Interviewer: The target is a DUF2283 domain-containing protein from the Asgard group. Its sequence:
MNISYDRVADALYIKFSNENIAESDEISDGIILDYNKDGKIIGIEILNYSKRNIDLNKLIMLHEEEIVAEVAVCR
The starting binder is an antibody Fv, with heavy chain H: and light chain L:, each numbered sequentially from its first residue:
VH: EVQLVQSGAEVKKPGESLRISCKGSGYKFNDHLVEWVRQMPGKGLEWMGDINADISDTNYSPSFQGHVTISADKSISTAYLQWSSLKASDTAMYYCARFGSSELPAFDYWGQGTLVTVSS VL: DIVMTQTPLSLPVTPGEPASISCKSSQSLLYSKSGKNYLTWYLQKPGQSPQLLIYWASNRASGVPDRFSGSGSGTDFTLKISRVEAEDVGVYYCQNGLNEPLTFGQGTKLEIK

Modelled complex:
């Protein structure tokens, strides 16, 4: 799992796999899931990151399925 | 009040290692990137790279990639700039600075600088 | 890398007179999604650390006097001082904030003549 932040876009990216992105789906406002060809989640994009109350210390302790669930309910 | 306090001046010889520090106070250290900037004697400012201590994400200028290491210890609100093998051309003033935010995308507070002198 | 070119490199000014510094970037600093120009100005007074003056090309940082103004878009930017004071002496730097490496201009030394 790799996490990076884009200071200009105010976007956080969580990468679970080096696989190519086949599809992306915005599951809520500014939360985007990236999928491989088999429909497995391989990344998460979080827009307007600085304006959200996301606890990265909590997220880095979770497995990828738990991270997706936690982020999916964030507003 | 926001402050960045850097470690003291260093006098070194070529080939020696060195780590200098930058301690932030008066703000949430993990909410801001720490930037490193070199100023060679009589010269301008050069961006070296930065670190997001919260996620341990480092970015380097191509000019410094592989020559320096940027790191942080967020438990003590401190960032580091490190050389494994100093060159005489590393003689310079080194500043740390805080990146403000996506709404203030600039280096809004600067440390006092650390003078590094590398000579035979 | 985005190359930042400042002119002039040396700027002698009589106190009370205006000053103008040009900064040109080799690529546009306009971020299309926000419409903001990621161009920053700093002042380094003699013997001091740099200090923030202007961000997003025209926004004054907190505590910066209103005699300082920034303008421009895309690749061409200007810092203006409406009436130069003795405390304004130092080296002015523009900086690309759009793309890493976050390159600086070479600096403009403002001095009282």
Everything discussed here, structures and binding effects alike, comes from computational prediction at the binding interface, not from measurement.

Interviewer: The first step is H:Asp57→Glu, in CDR-H2. Is this replacement bad news for the binding of the binder?

Designer: No, it's good news: predicted binding improves, and H:Glu57 joins the best design so far. H:Asp57 rests against the target's Ser4. H:Glu57 keeps that contact, and its side chain adds a hydrogen bond to the backbone of the target's Tyr5. Glutamate carries the same charge on a longer side chain, so the extra reach probably helps.

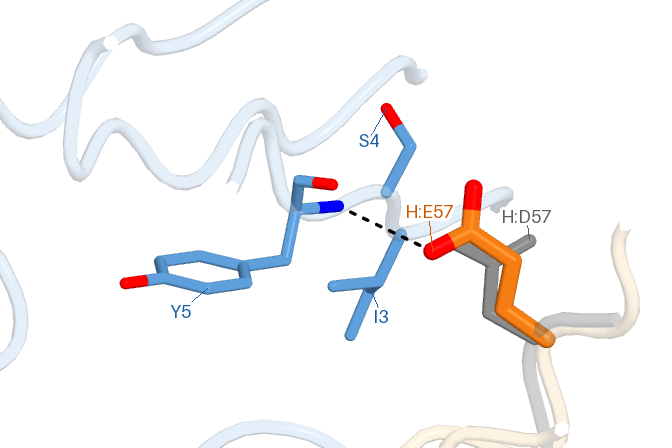
H:Asp57→Glu beside the target's Ile3, Ser4 and Tyr5, with the old side chain in gray, the new one in orange and the target's residues in blue. Throughout, dashed lines are the polar contacts of just the one model drawn; the discussion ignores those that don't recur across predictions.

Interviewer: Next come H:Ala53→Met + H:Ile55→Asp in CDR-H2, with L:Tyr31→Asp in CDR-L1. If this variant were made, would it lose grip on the target?

Designer: Yes, its grip is predicted to loosen by a large margin, so the best design so far stands. Before the change, H:Ala53 has no steady contact, H:Ile55 packs against the target's Ile3, Ser4 and Tyr5, and L:Tyr31 covers Val8 and Ala9. The variant has no reliably predicted binding position, so its new contacts can't be read. Putting charged aspartates where Ile and Tyr sat against largely greasy surface may be part of the trouble, but the three replacements can't be separated.

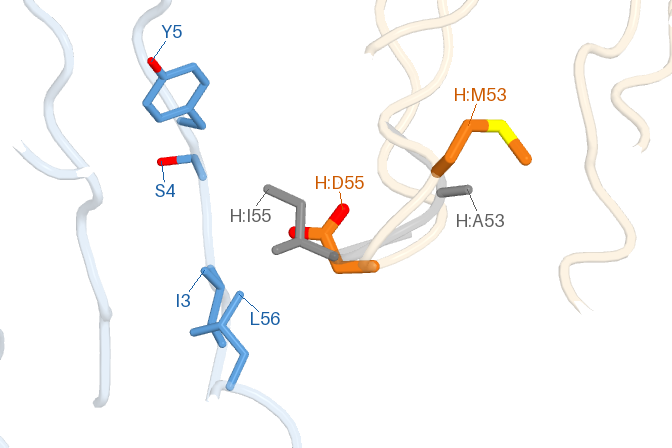
H:Ala53→Met and H:Ile55→Asp, laid onto the earlier design's pose, near the target's Ile3, Ser4, Tyr5 and Leu56.

Interviewer: Is binding gained or reduced with L:Glu100→Tyr, in CDR-L3?

Designer: Neither; predicted binding is unchanged, and the replacement isn't carried forward. L:Glu100 forms a salt bridge with the target's Arg7, while L:Tyr100 makes only slight contact there. The salt bridges from H:Glu35 and H:Asp50 to Arg7 also disappear. In return, the backbone of L:Gly97 hydrogen-bonds to Arg7 and L:Leu102 packs against it. Perhaps these gains offset the lost charge pairing.

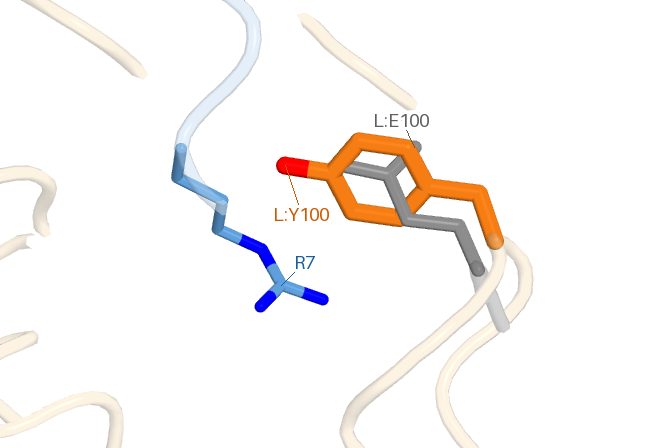
L:Glu100→Tyr at the target's Arg7.

Interviewer: Thinking about H:Asn52→Phe for the binder, in CDR-H2. Worth it?

Designer: Probably, yes. A gain in binding is predicted, and H:Phe52 enters the best design so far. H:Asn52 makes only marginal contact with the target's Tyr5; H:Phe52 packs against it. A large aromatic side chain likely suits the aromatic Tyr5 better than a small polar one.

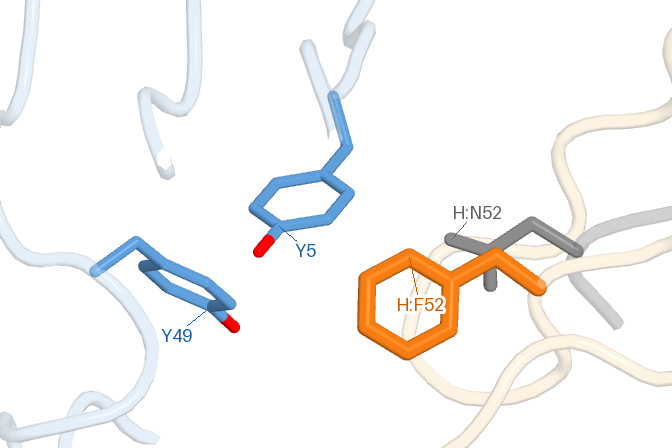
H:Asn52→Phe near the target's Tyr5 and Tyr49.

Interviewer: Suppose H:Leu33→Tyr + H:Glu35→Gly, both in CDR-H1, and H:Asp50→Gln in CDR-H2 were introduced together. What would happen to binding?

Designer: It would probably weaken greatly, according to the prediction, so none of the three is kept. In the best design so far, H:Leu33 packs against the target's Tyr5, while H:Glu35 and H:Asp50 form salt bridges with Arg7. The variant doesn't settle into a dependable predicted pose, leaving no new contacts to interpret. Removing both negative charges facing a positive arginine is a plausible cause, though H:Leu33→Tyr changes at the same time.

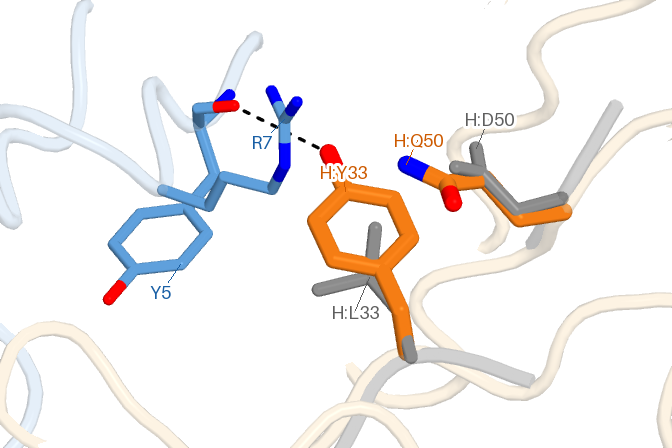
H:Leu33→Tyr and H:Asp50→Gln near the target's Tyr5 and Arg7.

Interviewer: The next step is L:Leu102→Phe, in CDR-L3. Is it bad news for binding?

Designer: Neither good nor bad: the prediction is about level, and L:Leu102 stays. That leucine just grazes the target's Arg7, whereas L:Phe102 packs against it. Meanwhile, L:Glu100 loses its salt bridge with the same arginine. The better packing may simply be paid for by the lost charge pairing.

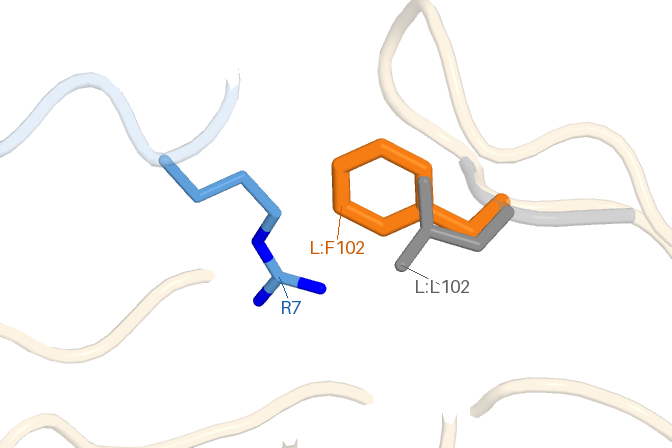
L:Leu102→Phe at the target's Arg7.

Interviewer: If H:Asn59→Trp were made, in CDR-H2, would the binder lose grip?

Designer: Yes, its predicted grip loosens, and H:Asn59 remains. The asparagine has a slight contact with the target's Arg7; the tryptophan trades it for an equally slight one with Tyr5. So a much bulkier side chain brings no real packing in return, which may be why it doesn't pay.

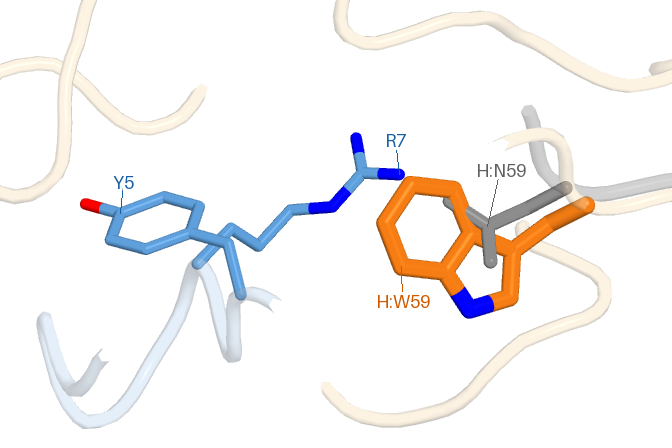
H:Asn59→Trp near the target's Tyr5 and Arg7.

Interviewer: Is binding gained or reduced with H:Ser102→Gly, in CDR-H3?

Designer: Neither; the model predicts no clear change, and the serine is retained. H:Ser102 packs against the target's Asp10. H:Gly102 has only faint contacts, with Tyr5, Arg7, Asp10 and Ser50, while H:Glu103 now packs against Lys51. That neighboring gain may make up for the missing side chain.

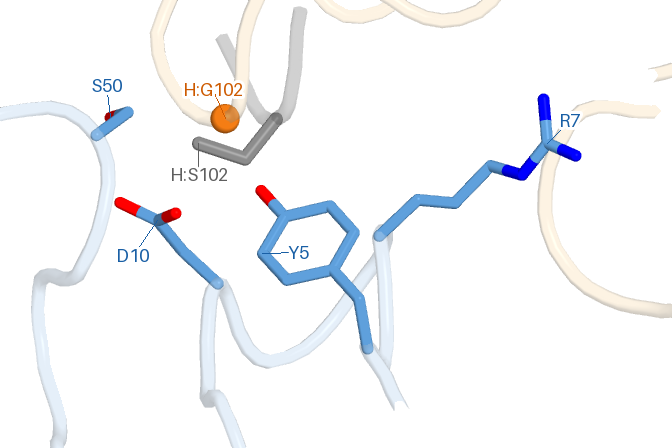
H:Ser102→Gly near the target's Tyr5, Arg7, Asp10 and Ser50.

Interviewer: What about H:Leu33→Ile, in CDR-H1? Worth it?

Designer: Probably, yes. Binding is predicted to improve, and H:Ile33 becomes part of the best design so far. H:Leu33 packs against the target's Tyr5; H:Ile33 does so too, and also reaches Arg7. The two side chains are equally greasy and equal in size, so the difference probably lies in the shape of the branching.

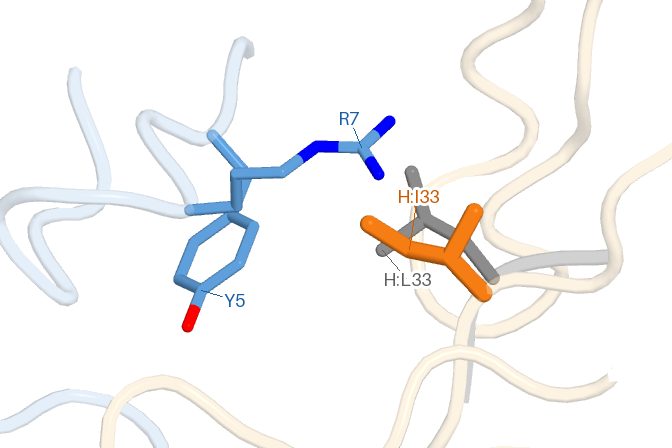
H:Leu33→Ile near the target's Tyr5 and Arg7.

Interviewer: Suppose H:Asp54→Gln in CDR-H2, L:Tyr31→Arg in CDR-L1 and L:Leu102→Phe in CDR-L3 were introduced together. What would happen to binding?

Designer: It would likely improve, by the prediction, and all three are carried forward. H:Gln54 keeps the hydrogen bond that H:Asp54 makes to the target's Tyr49. L:Tyr31 packs against Val8; L:Arg31 covers Val8 and Ala9. L:Phe102 packs against Arg7 where the leucine only brushed it, and the salt bridge from L:Glu100 to Arg7 is lost. The wider cover from L:Arg31 may contribute, but the gain belongs to the set. L:Leu102→Phe made no clear difference alone, in an earlier background.

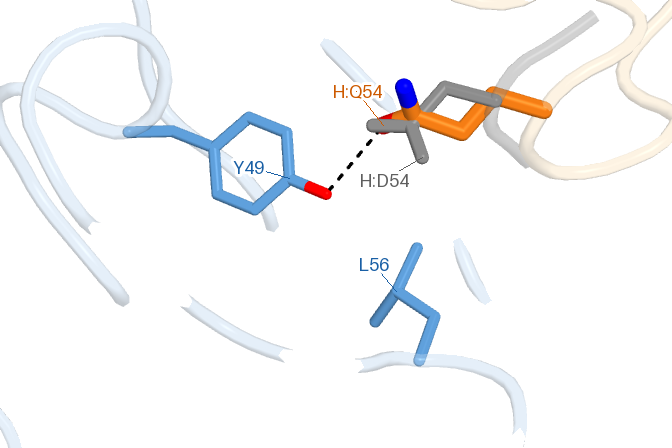
H:Asp54→Gln near the target's Tyr49 and Leu56.

Interviewer: Would H:Phe99→Ala, in CDR-H3, be bad news for binding?

Designer: Yes, it's bad news: predicted binding falls, so H:Phe99 stays. The phenylalanine packs against the target's Arg7, and the alanine scarcely reaches it. Losing the broad aromatic surface over the arginine is the likely reason.

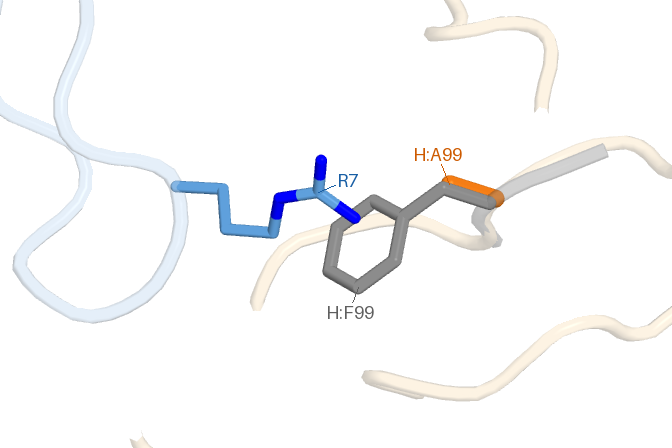
H:Phe99→Ala at the target's Arg7.

Interviewer: Now H:Phe52→Leu in CDR-H2, H:Glu103→Asp in CDR-H3 and L:Arg31→Ser in CDR-L1, together. Would this variant lose grip?

Designer: Yes, a looser grip is predicted, and the best design so far keeps its residues. H:Leu52 still packs against the target's Tyr5, as H:Phe52 does. H:Asp103 even gains a salt bridge with Lys51, which H:Glu103 only lightly touches. L:Ser31, however, barely meets Val8 and loses Ala9. The short serine's missing cover may matter, but the combination doesn't show which replacement is responsible.

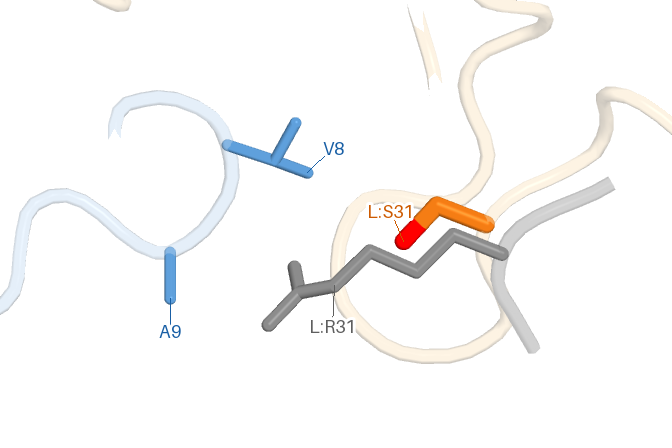
L:Arg31→Ser near the target's Val8 and Ala9.

Interviewer: Is binding gained or reduced with H:Ile55→Leu, in CDR-H2?

Designer: Reduced, the prediction says, so the isoleucine remains. H:Ile55 packs against the target's Ile3, Ser4, Tyr5, Leu12 and Leu56. H:Leu55 keeps all of these except Ser4. Since size and greasiness barely change, a poorer fit of shape is the likeliest explanation.

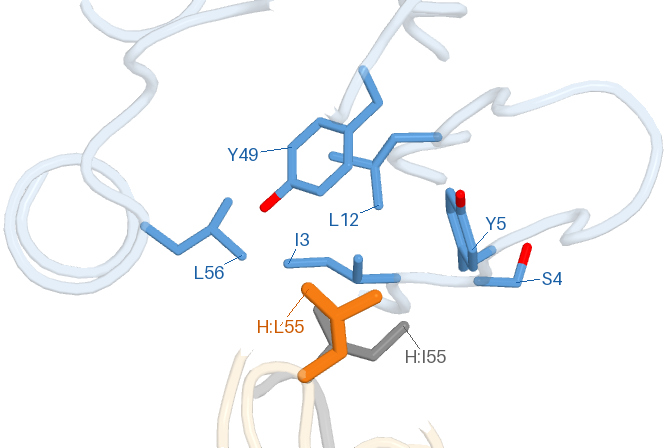
H:Ile55→Leu among the target's Ile3, Ser4, Tyr5, Leu12, Tyr49 and Leu56.

Interviewer: Thinking about L:Phe102→Tyr, in CDR-L3. Worth it?

Designer: Not for binding; no real change is expected, and L:Phe102 stays. Both side chains pack against the target's Arg7. They share an aromatic ring, so the added hydroxyl seems to matter little here.

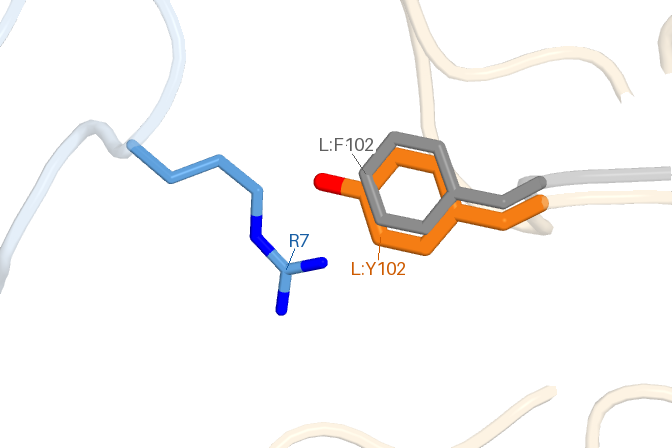
L:Phe102→Tyr at the target's Arg7.

Interviewer: Suppose H:Ser102→Leu were introduced, in CDR-H3. What would happen?

Designer: Binding would probably weaken, as modelled, and H:Ser102 is kept. The leucine still packs against the target's Asp10, as the serine does, but L:Arg31 loses its contact with Ala9. A bulky greasy side chain is a poor match for a charged aspartate, which may explain part of the drop.

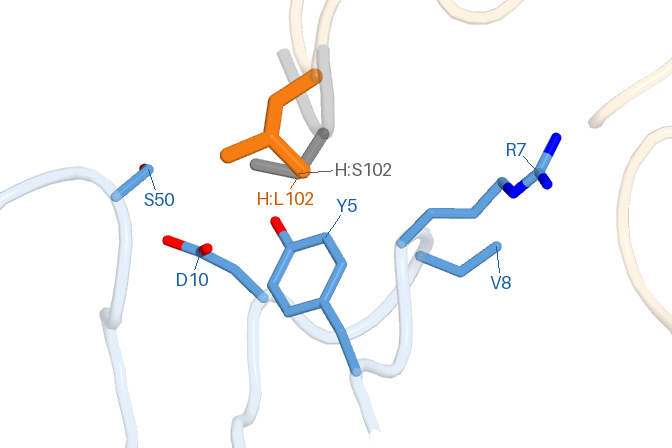
H:Ser102→Leu near the target's Tyr5, Arg7, Val8, Asp10 and Ser50.

Interviewer: And H:Phe52→Ile, in CDR-H2: bad news for binding?

Designer: Yes, a loss is predicted, so the phenylalanine stays. H:Ile52 still packs against the target's Tyr5, but the surroundings shift. H:Gln54 swaps its hydrogen bond with Tyr49 for one with Asn57, and H:Ile55 loses Tyr5 and Leu12. Without the larger aromatic side chain, this part of the interface is probably less well filled.

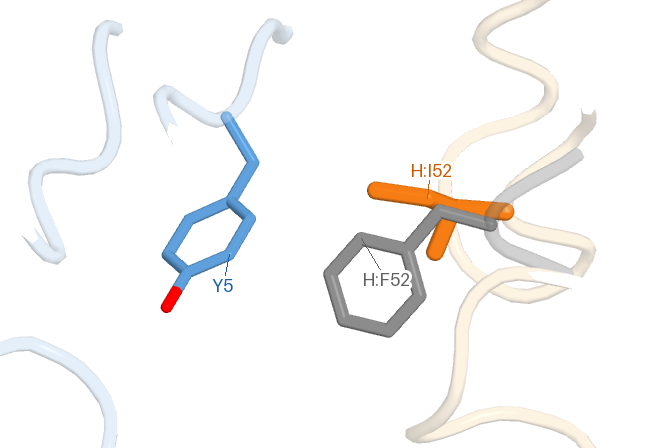
H:Phe52→Ile at the target's Tyr5.

Interviewer: If L:Phe102→His were made, in CDR-L3, would the binder lose grip?

Designer: No, its predicted grip stays about the same, and the phenylalanine is retained. L:Phe102 packs against the target's Arg7, while L:His102 hardly touches it. The contacts don't explain why that loss costs so little.

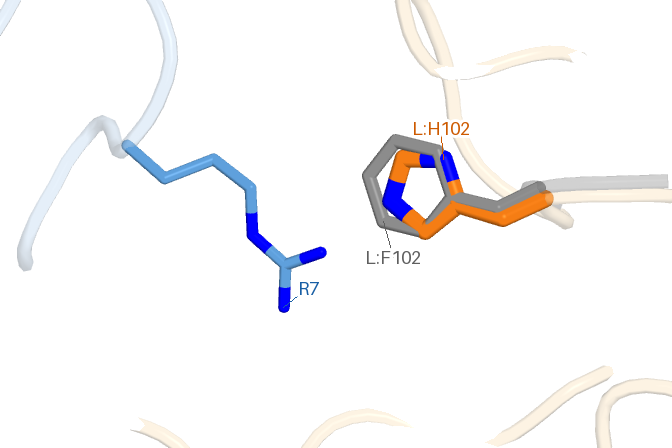
L:Phe102→His at the target's Arg7.

Interviewer: Is binding gained or reduced with H:Glu57→His, in CDR-H2?

Designer: Reduced, in the prediction, and H:Glu57 stays. H:His57 still packs against the target's Ser4 but lacks the glutamate's hydrogen bond to the backbone of Tyr5. Losing that bond is the likely cost.

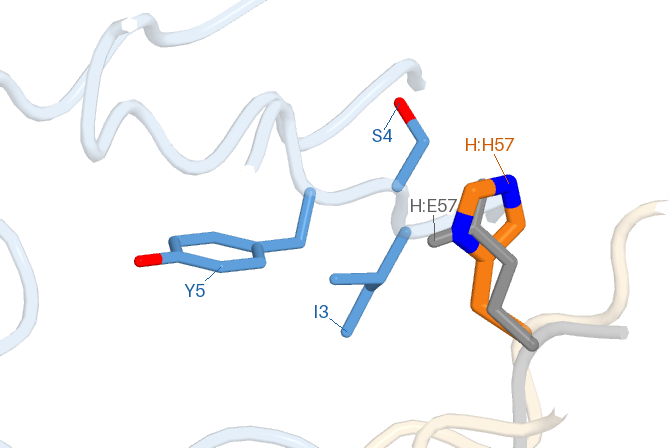
H:Glu57→His near the target's Ile3, Ser4 and Tyr5.

Interviewer: Which design is the overall best, then?

Designer: The one carrying H:Leu33→Ile, H:Asn52→Phe, H:Asp54→Gln, H:Asp57→Glu, L:Tyr31→Arg and L:Leu102→Phe. Its predicted binding is far better than the starting design's, though the modelled interface is only moderately confident. Its sequence:
VH: EVQLVQSGAEVKKPGESLRISCKGSGYKFNDHIVEWVRQMPGKGLEWMGDIFAQISETNYSPSFQGHVTISADKSISTAYLQWSSLKASDTAMYYCARFGSSELPAFDYWGQGTLVTVSS VL: DIVMTQTPLSLPVTPGEPASISCKSSQSLLRSKSGKNYLTWYLQKPGQSPQLLIYWASNRASGVPDRFSGSGSGTDFTLKISRVEAEDVGVYYCQNGLNEPFTFGQGTKLEIK

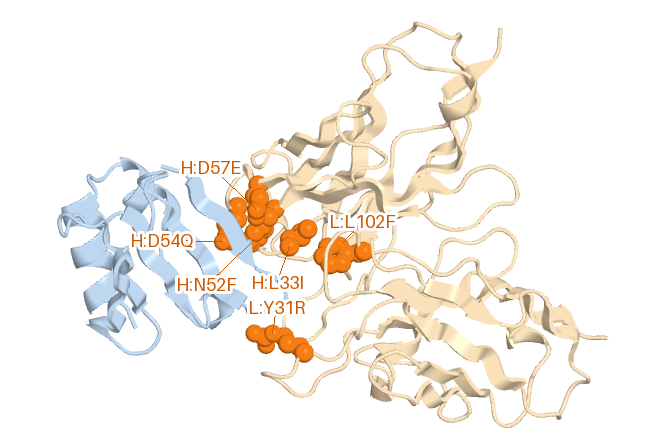
The whole complex, with the target in pale blue, the binder in pale orange and the side chains that differ from the start as orange spheres.

Interviewer: What does this target want from a binder?

Designer: The predictions favor a greasy and aromatic heavy-chain center around the target's Tyr5. Position H:52 wants phenylalanine; isoleucine does worse, and leucine appears only in a losing combination. H:55 wants isoleucine, which packs across Ile3, Ser4, Tyr5, Leu12 and Leu56; even leucine does worse. H:33 also favors isoleucine over leucine. At H:57, glutamate is best, with the reach to bond to Tyr5's backbone.

Around Arg7, keep the aromatic H:Phe99. Keeping the acids H:Glu35 and H:Asp50 is prudent, but they were only replaced together, alongside H:33. L:Glu100 seems dispensable, and L:102 tolerates leucine, phenylalanine, tyrosine or histidine.

H:Gln54, bonding to Tyr49, and L:Arg31, covering Val8 and Ala9, belong to a favorable set, so their separate worth is unproven. Near Asp10, keep H:102 small: serine and glycine are level, leucine is worse. Avoid tryptophan at H:59, and be wary of aspartate at H:55 or L:31, where it was tried only within a combination predicted to bind far worse.